# Interface mutants of a nanobody designed against ribonuclease VapC

The starting design is a 119-residue nanobody (VHH) modelled against ribonuclease VapC from Bacteroidota. All structures and binding outcomes described here are computed, and none comes from measurement.

Target sequence: MAAEKIICDTDVIIDYFDTRKSRHEETRIILEQKIGFQHILISSITKMELISGANNKADLHKISKDINRFGVLLINPEINLRAIDLVQSYRLSHGLAIADAMIAATAIQTELKLFTYNIKDFKFISKLSLYKPE

Starting design: EVQLVESGGGLVQPGGSLTLSCAASGSLSDLWTVAWYRQAPGKKRELVAGINIYGFTYYMDSVKGRFTISRDNAKNSVYLQMNSLRAEDTAVYYCAASLITFYGPEDYWGQGTLVTVSS

Predicted complex (target, then binder):
Amino acid sequence: MAAEKIICDTDVIIDYFDTRKSRHEETRIILEQKIGFQHILISSITKMELISGANNKADLHKISKDINRFGVLLINPEINLRAIDLVQSYRLSHGLAIADAMIAATAIQTELKLFTYNIKDFKFISKLSLYKPE
Amino acid sequence: EVQLVESGGGLVQPGGSLTLSCAASGSLSDLWTVAWYRQAPGKKRELVAGINIYGFTYYMDSVKGRFTISRDNAKNSVYLQMNSLRAEDTAVYYCAASLITFYGPEDYWGQGTLVTVSS
Repeated sequence: MAAEKIICDTDVIIDYFDTRKSRHEETRIILEQKIGFQHILISSITKMELISGANNKADLHKISKDINRFGVLLINPEINLRAIDLVQSYRLSHGLAIADAMIAATAIQTELKLFTYNIKDFKFISKLSLYKPE
Repeated sequence: EVQLVESGGGLVQPGGSLTLSCAASGSLSDLWTVAWYRQAPGKKRELVAGINIYGFTYYMDSVKGRFTISRDNAKNSVYLQMNSLRAEDTAVYYCAASLITFYGPEDYWGQGTLVTVSS
């Protein structure tokens, strides 16, 4: 299977780091063996969500250091315009959250697949490709 | 444009050691990650080891404990120290690098260097 760059959603990254999560071991294998660290990217939204989970300065430092293993895709004007479009298209019909719109827009505009366990929140977005681990 | 030049390949006996070098034409600080891949005849290219701009390293399972990746910003180079070499390590080794641009990641590949492990 050819290795490709994959954008990982926040829930995937949490399950990767938290050994108490039921999907932790599965997620570790997918990220470390199937995708590979040099191919794992996160959106700036996911980075902010992970950082926001810190309870104190020591926790923040650890989270920041841990997530440095992943590449970060920043928002540009095209991503931002796409996200606005997604909210206009899917907010009323599917309750698309602004954060999810920005994550999906990042994936669409970079032409990369999104790996998420929260499939129901993304699967209705027609231009978005979801990564399906085997 | 980034150019990558590998060197250090050669013929070595099982149990031996080699150091591969990947010299970058641009600054290493512009490259988000640098990795070594290998491809044996008739096999798919596989990731061997990588290092990112923060110094995080990772290795495929079969080389853990035997191979070490490192970077030297002053020499603008990334190295793969290969110890305890085995016949199955025989391959063309490629250096690959990525940077993240406004439009997403861009990848650059070297031409490859041959490593042969044979008695």

Residues are numbered sequentially along each chain, not by an antibody scheme. Binder Trp32 and Thr33 (CDR1), Leu47 (framework) and Tyr58 (CDR2) gather around target Gln38, while framework Tyr37 hydrogen bonds to target His39. CDR2 residues Asn52, Tyr54 and Phe56 meet the target helix carrying Asn68 and Arg69. CDR3 stretches from target Lys5, which forms a salt bridge with binder Asp107, across target Leu41 and Gly71 to Asn76.

Each mutant is made from, and compared with, the best design so far, called the incumbent.

## CDR2 and CDR1 around target Gln38 and Arg69

The first mutation is phenylalanine 56 to lysine, replacing a ring that rests on target Phe37 and Arg69. Predicted affinity for the target worsens greatly. The mutant cannot be placed reliably, so its contacts are unknown. Lysine plausibly gives up aromatic packing while bringing a positive charge close to the target arginine.

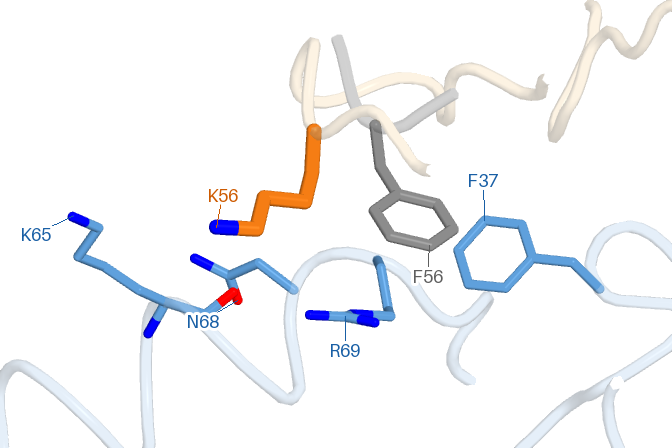
Phenylalanine 56 to lysine, with the old side chain in gray, the new one in orange and target Phe37, Lys65, Asn68 and Arg69 in blue. Throughout, dashed lines are the polar contacts of just the one model drawn; the description keeps to bonds found in a majority of the models.

Threonine 33 to serine removes a methyl group from a side chain lying against target Gln38. This mutant is predicted to bind more strongly and becomes the incumbent. Ser33 hydrogen bonds to that glutamine, although binder Phe102 loses contact with target Pro77. The smaller side chain may leave its hydroxyl freer to align with the amide.

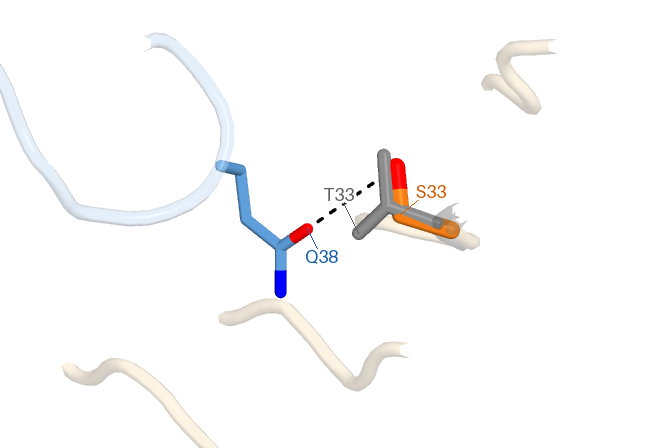
Threonine 33 to serine, beside target Gln38.

## CDR1 and CDR3 along the target strands

Tryptophan 32 to tyrosine alters the ring that covers target Phe70 and Gly71. Computed affinity falls far below that of the incumbent, and no dependable binding mode emerges. Glycine leaves the target backbone accessible to a flat ring, and the broad indole may cover this patch in a way that a phenol cannot.

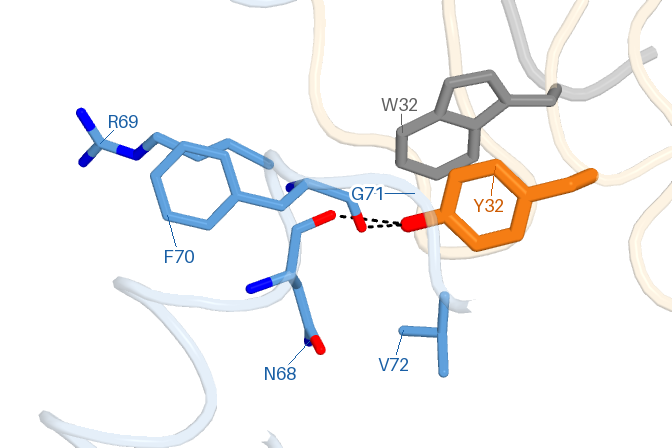
Tryptophan 32 to tyrosine, with target residues Asn68 through Val72.

Tryptophan 32 to asparagine puts a small amide at the same contact with target Phe70 and Gly71. In predicted binding, the advantage goes to the incumbent by a wide margin. The placement is again uncertain. Together, the two mutants suggest that this position depends on the large nonpolar face of tryptophan.

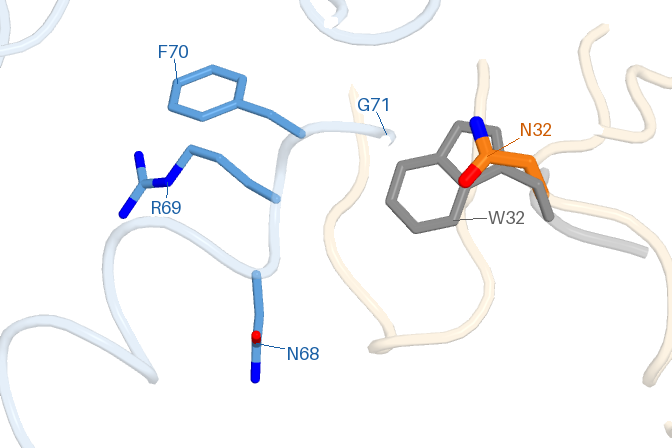
Tryptophan 32 to asparagine, with target Asn68, Arg69, Phe70 and Gly71.

Isoleucine 100 to asparagine changes a CDR3 residue that, in the incumbent, only grazes target Leu41, Val72 and Leu73. The swap severely impairs modelled binding and leaves no well-defined complex. Such light contacts do not explain so large an effect, though a polar amide may be costly beside these nonpolar residues.

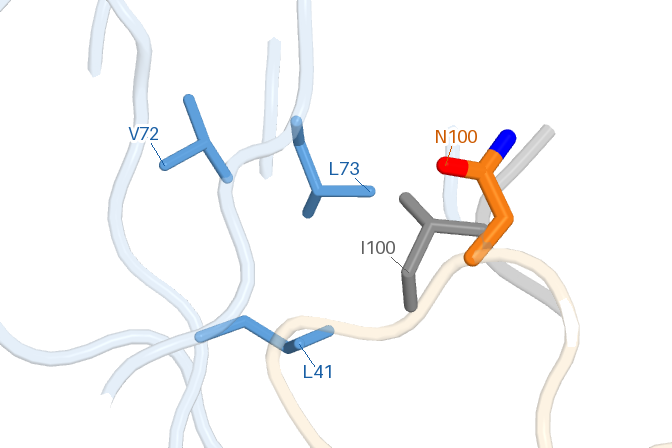
Isoleucine 100 to asparagine, overlaid on the earlier design's pose, with target Leu41, Val72 and Leu73.

## CDR2 and its neighbors at the target helices

Tyrosine 58 to aspartate replaces a ring that now lies against target Gly36. Once this mutation is made, the binder is expected to grip the target far more tightly, and the mutant becomes the incumbent, carrying Ser33 and Asp58. The aspartate contacts target Gly36, Phe37 and Gln38, with hydrogen bonds to the backbone of the latter two and to the Gln38 side chain. Binder Leu47 loses its contact with that glutamine. A short carboxylate is a good acceptor for exposed backbone NH groups, which likely explains the gain.

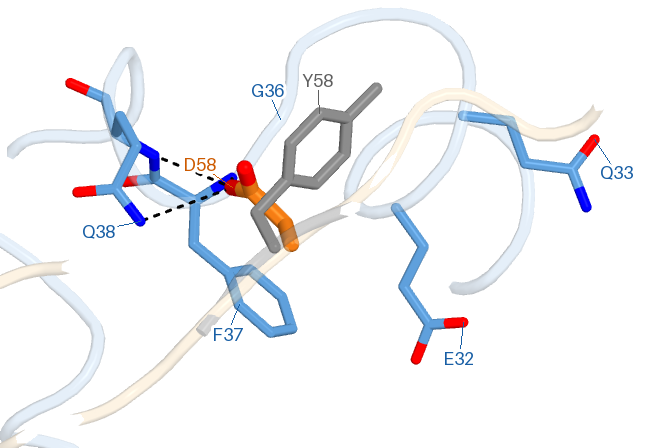
Tyrosine 58 to aspartate, with target Glu32, Gln33, Gly36, Phe37 and Gln38.

Tyrosine 54 to phenylalanine removes the hydroxyl from a ring resting on target Asn68. Predicted affinity is about maintained, and the incumbent keeps Tyr54. Phenylalanine makes the same contact, suggesting that the hydroxyl contributes little.

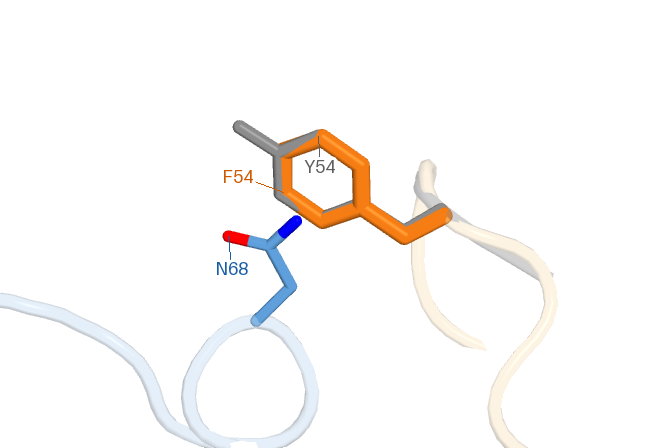
Tyrosine 54 to phenylalanine, beside target Asn68.

Serine 33 to arginine lengthens a side chain that makes only marginal contact with target Gln38 in the current model. This mutant is predicted to bind much less strongly. Arg33 lies against the glutamine, and binder Phe56 gains contact with target Phe37. However, binder Tyr37 loses its hydrogen bond and packing with target His39, and binder Arg45 leaves target Met1. The added bulk may push the framework away from the target.

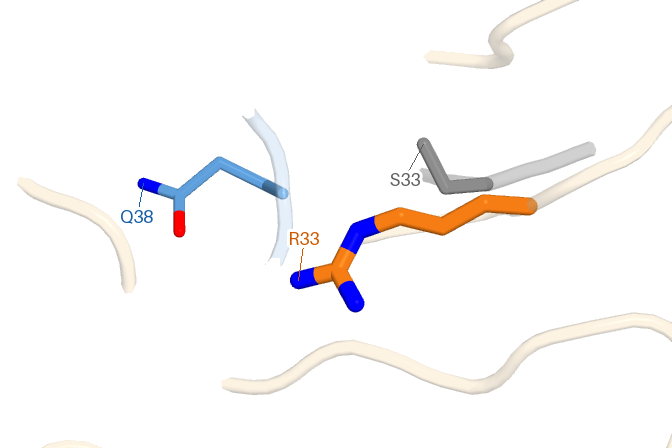
Serine 33 to arginine, beside target Gln38.

Phenylalanine 56 to lysine recurs, now alongside Ser33 and Asp58, where the ring contacts target Asn68 and Arg69. Computed affinity is greatly diminished relative to the incumbent. Lys56 still reaches target Arg69, and binder Leu47 regains target Gln38. Binder Asp58, however, loses its packing against target Gly36 and Gln38 and its hydrogen bond to the glutamine side chain. Charge repulsion and loss of the ring would fit the result in both backgrounds.

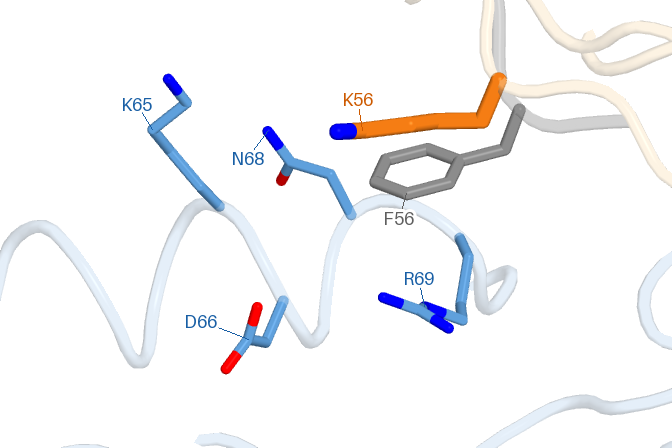
Phenylalanine 56 to lysine, with target Lys65, Asp66, Asn68 and Arg69.

Isoleucine 51 to threonine changes a CDR2 residue at the fringe of target Gln38. In predicted binding, mutant and incumbent roughly tie, and Ile51 stays. Threonine is equally peripheral, so this side chain probably has little direct role in recognition.

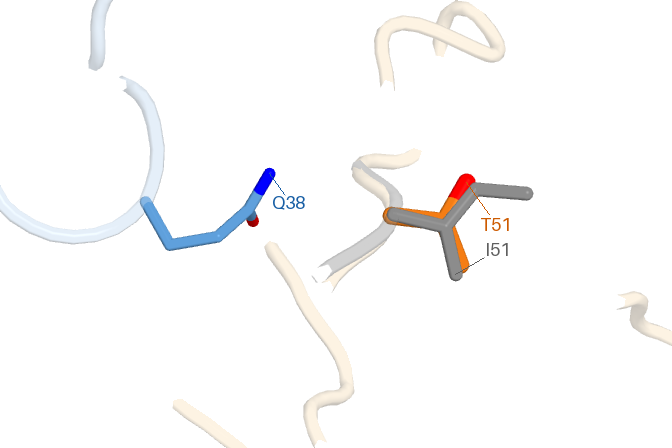
Isoleucine 51 to threonine, near target Gln38.

## CDR3 and CDR2 around target Lys5, Gln38 and Leu41

Serine 98 to glutamate replaces a CDR3 hydroxyl that hydrogen bonds to target Lys5. Introduced into the incumbent, the change impairs predicted binding. Glu98 packs against the lysine and forms a salt bridge with it, while binder Ser33 and Leu47 gain contacts with target Gln38. Yet binder Asp58 loses its hydrogen bonds to that glutamine and its contact with target Gly36. The new ion pair apparently does not repay this disturbance, perhaps because binder Asp107 already offers the lysine a countercharge.

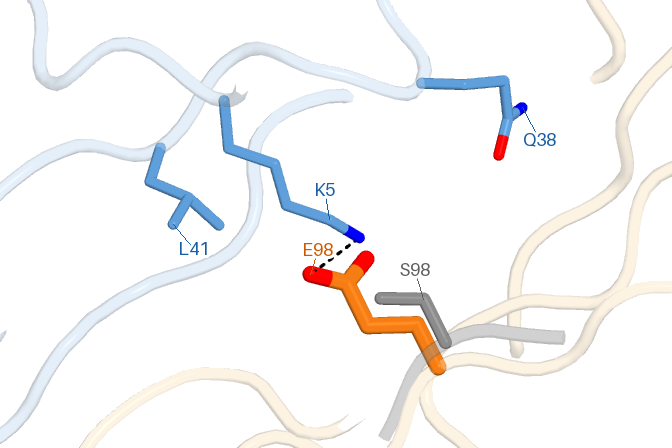
Serine 98 to glutamate, with target Lys5, Gln38 and Leu41.

Glycine 50 to glutamine adds a side chain where CDR2 just brushes target Gln38. With this mutation, the binder is expected to hold the target more loosely than the incumbent does. Binder Gln50 and Leu47 now pack against target Gln38, and binder Phe56 against target Phe37. Meanwhile, framework Tyr37 and Leu47 lose their packing with target His39, and framework Arg45 with target Met1. As with arginine at position 33, filling the space near the target glutamine seems to unseat the framework.

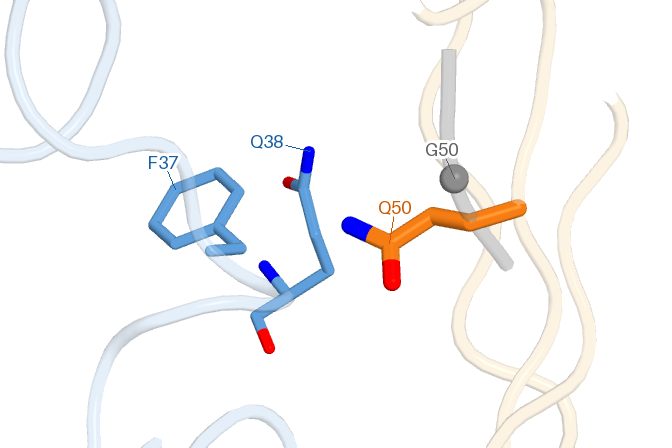
Glycine 50 to glutamine, with target Phe37 and Gln38.

Isoleucine 100 to aspartate replaces a side chain that now sits against target Leu41 and Gly71. Modelled affinity worsens sharply, and the mutant has no reliable docked arrangement. A carboxylate would probably have to shed water against this nonpolar patch with little in return.

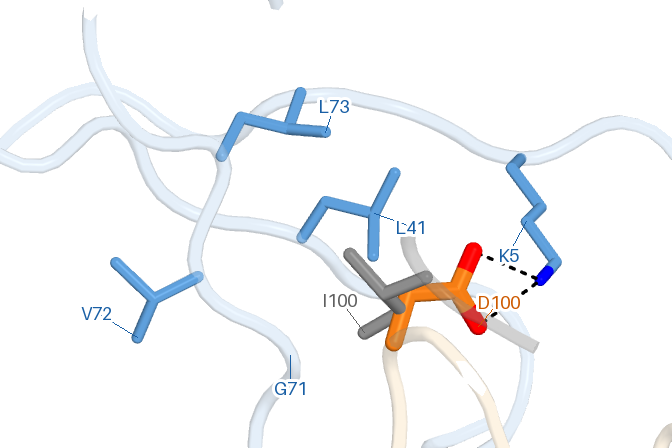
Isoleucine 100 to aspartate, with target Lys5, Leu41, Gly71, Val72 and Leu73.

Isoleucine 100 to tyrosine brings an aromatic ring to the same contact with target Leu41 and Gly71. This mutant is predicted to bind far less strongly, and its position on the target is unresolved. Taken with asparagine and aspartate, tyrosine suggests that the site selects for compact shape as well as nonpolar character.

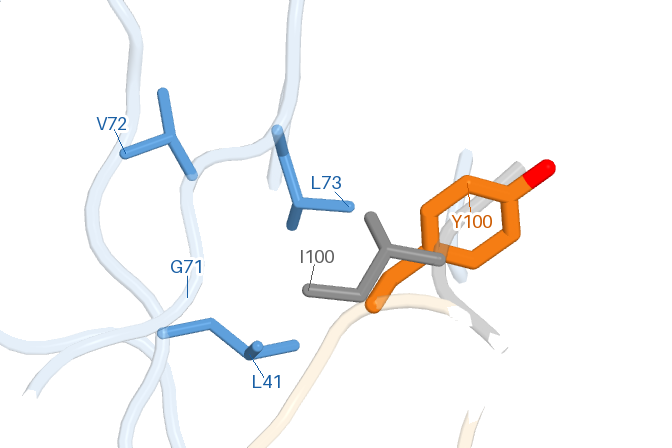
Isoleucine 100 to tyrosine, overlaid on the earlier design's pose, with target Leu41, Gly71, Val72 and Leu73.

Serine 98 to leucine exchanges the hydroxyl bonded to target Lys5 for a branched hydrocarbon. Computed affinity improves over the incumbent, and the mutation is kept. Leu98 packs against the lysine, binder Ser33 hydrogen bonds to target Gln38, and binder Leu47 returns to that glutamine. Framework Trp109 trades contact with target Ala2 for a hydrogen bond to the backbone of target Met1. Leucine may suit the aliphatic stem of the lysine, and unlike glutamate it leaves the contacts of binder Asp58 intact.

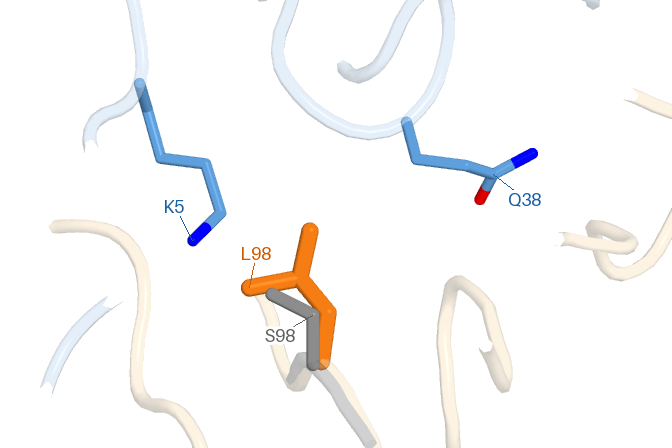
Serine 98 to leucine, with target Lys5 and Gln38.

## The assembled interface

The best design carries three mutations: threonine 33 to serine, tyrosine 58 to aspartate and serine 98 to leucine. It is predicted to bind far better than the starting design, and its interface is modelled with confidence.

Final design: EVQLVESGGGLVQPGGSLTLSCAASGSLSDLWSVAWYRQAPGKKRELVAGINIYGFTDYMDSVKGRFTISRDNAKNSVYLQMNSLRAEDTAVYYCAALLITFYGPEDYWGQGTLVTVSS

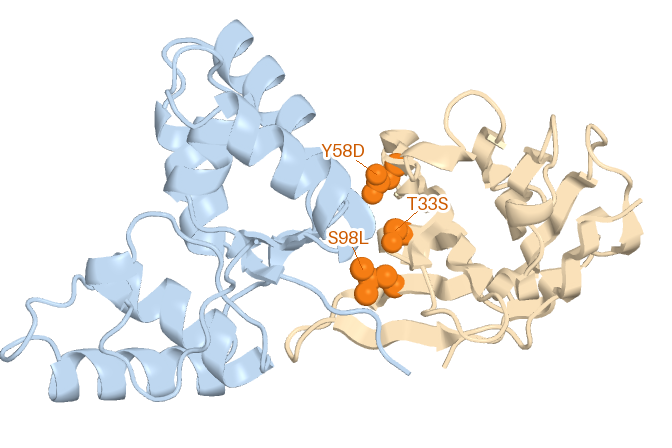
The whole final complex, with the target in pale blue, the binder in pale orange and the side chains that differ from the start as orange spheres.

The predictions favor a binder with well-fitted nonpolar anchors: Trp32 over target Phe70 and Gly71, Ile100 against target Leu41 and Gly71, and Phe56 along target Asn68 and Arg69. At target Phe37 and Gln38 they favor short polar side chains, with binder Asp58 accepting backbone hydrogen bonds and binder Ser33 meeting the glutamine. At target Lys5 they favor packing by binder Leu98 alongside the salt bridge from binder Asp107. That salt bridge, like the framework contacts with target His39 and Met1, is not tested by mutation. Binder position 54 accepts tyrosine or phenylalanine, and position 51 isoleucine or threonine.

The predictions disfavor a smaller residue at binder position 32, polar or bulky replacements at 100, lysine at 56, glutamate at 98 and long side chains at 33 or 50. Several of these gain a local contact while established ones are lost elsewhere, so a new interaction is best judged by its effect on the whole interface.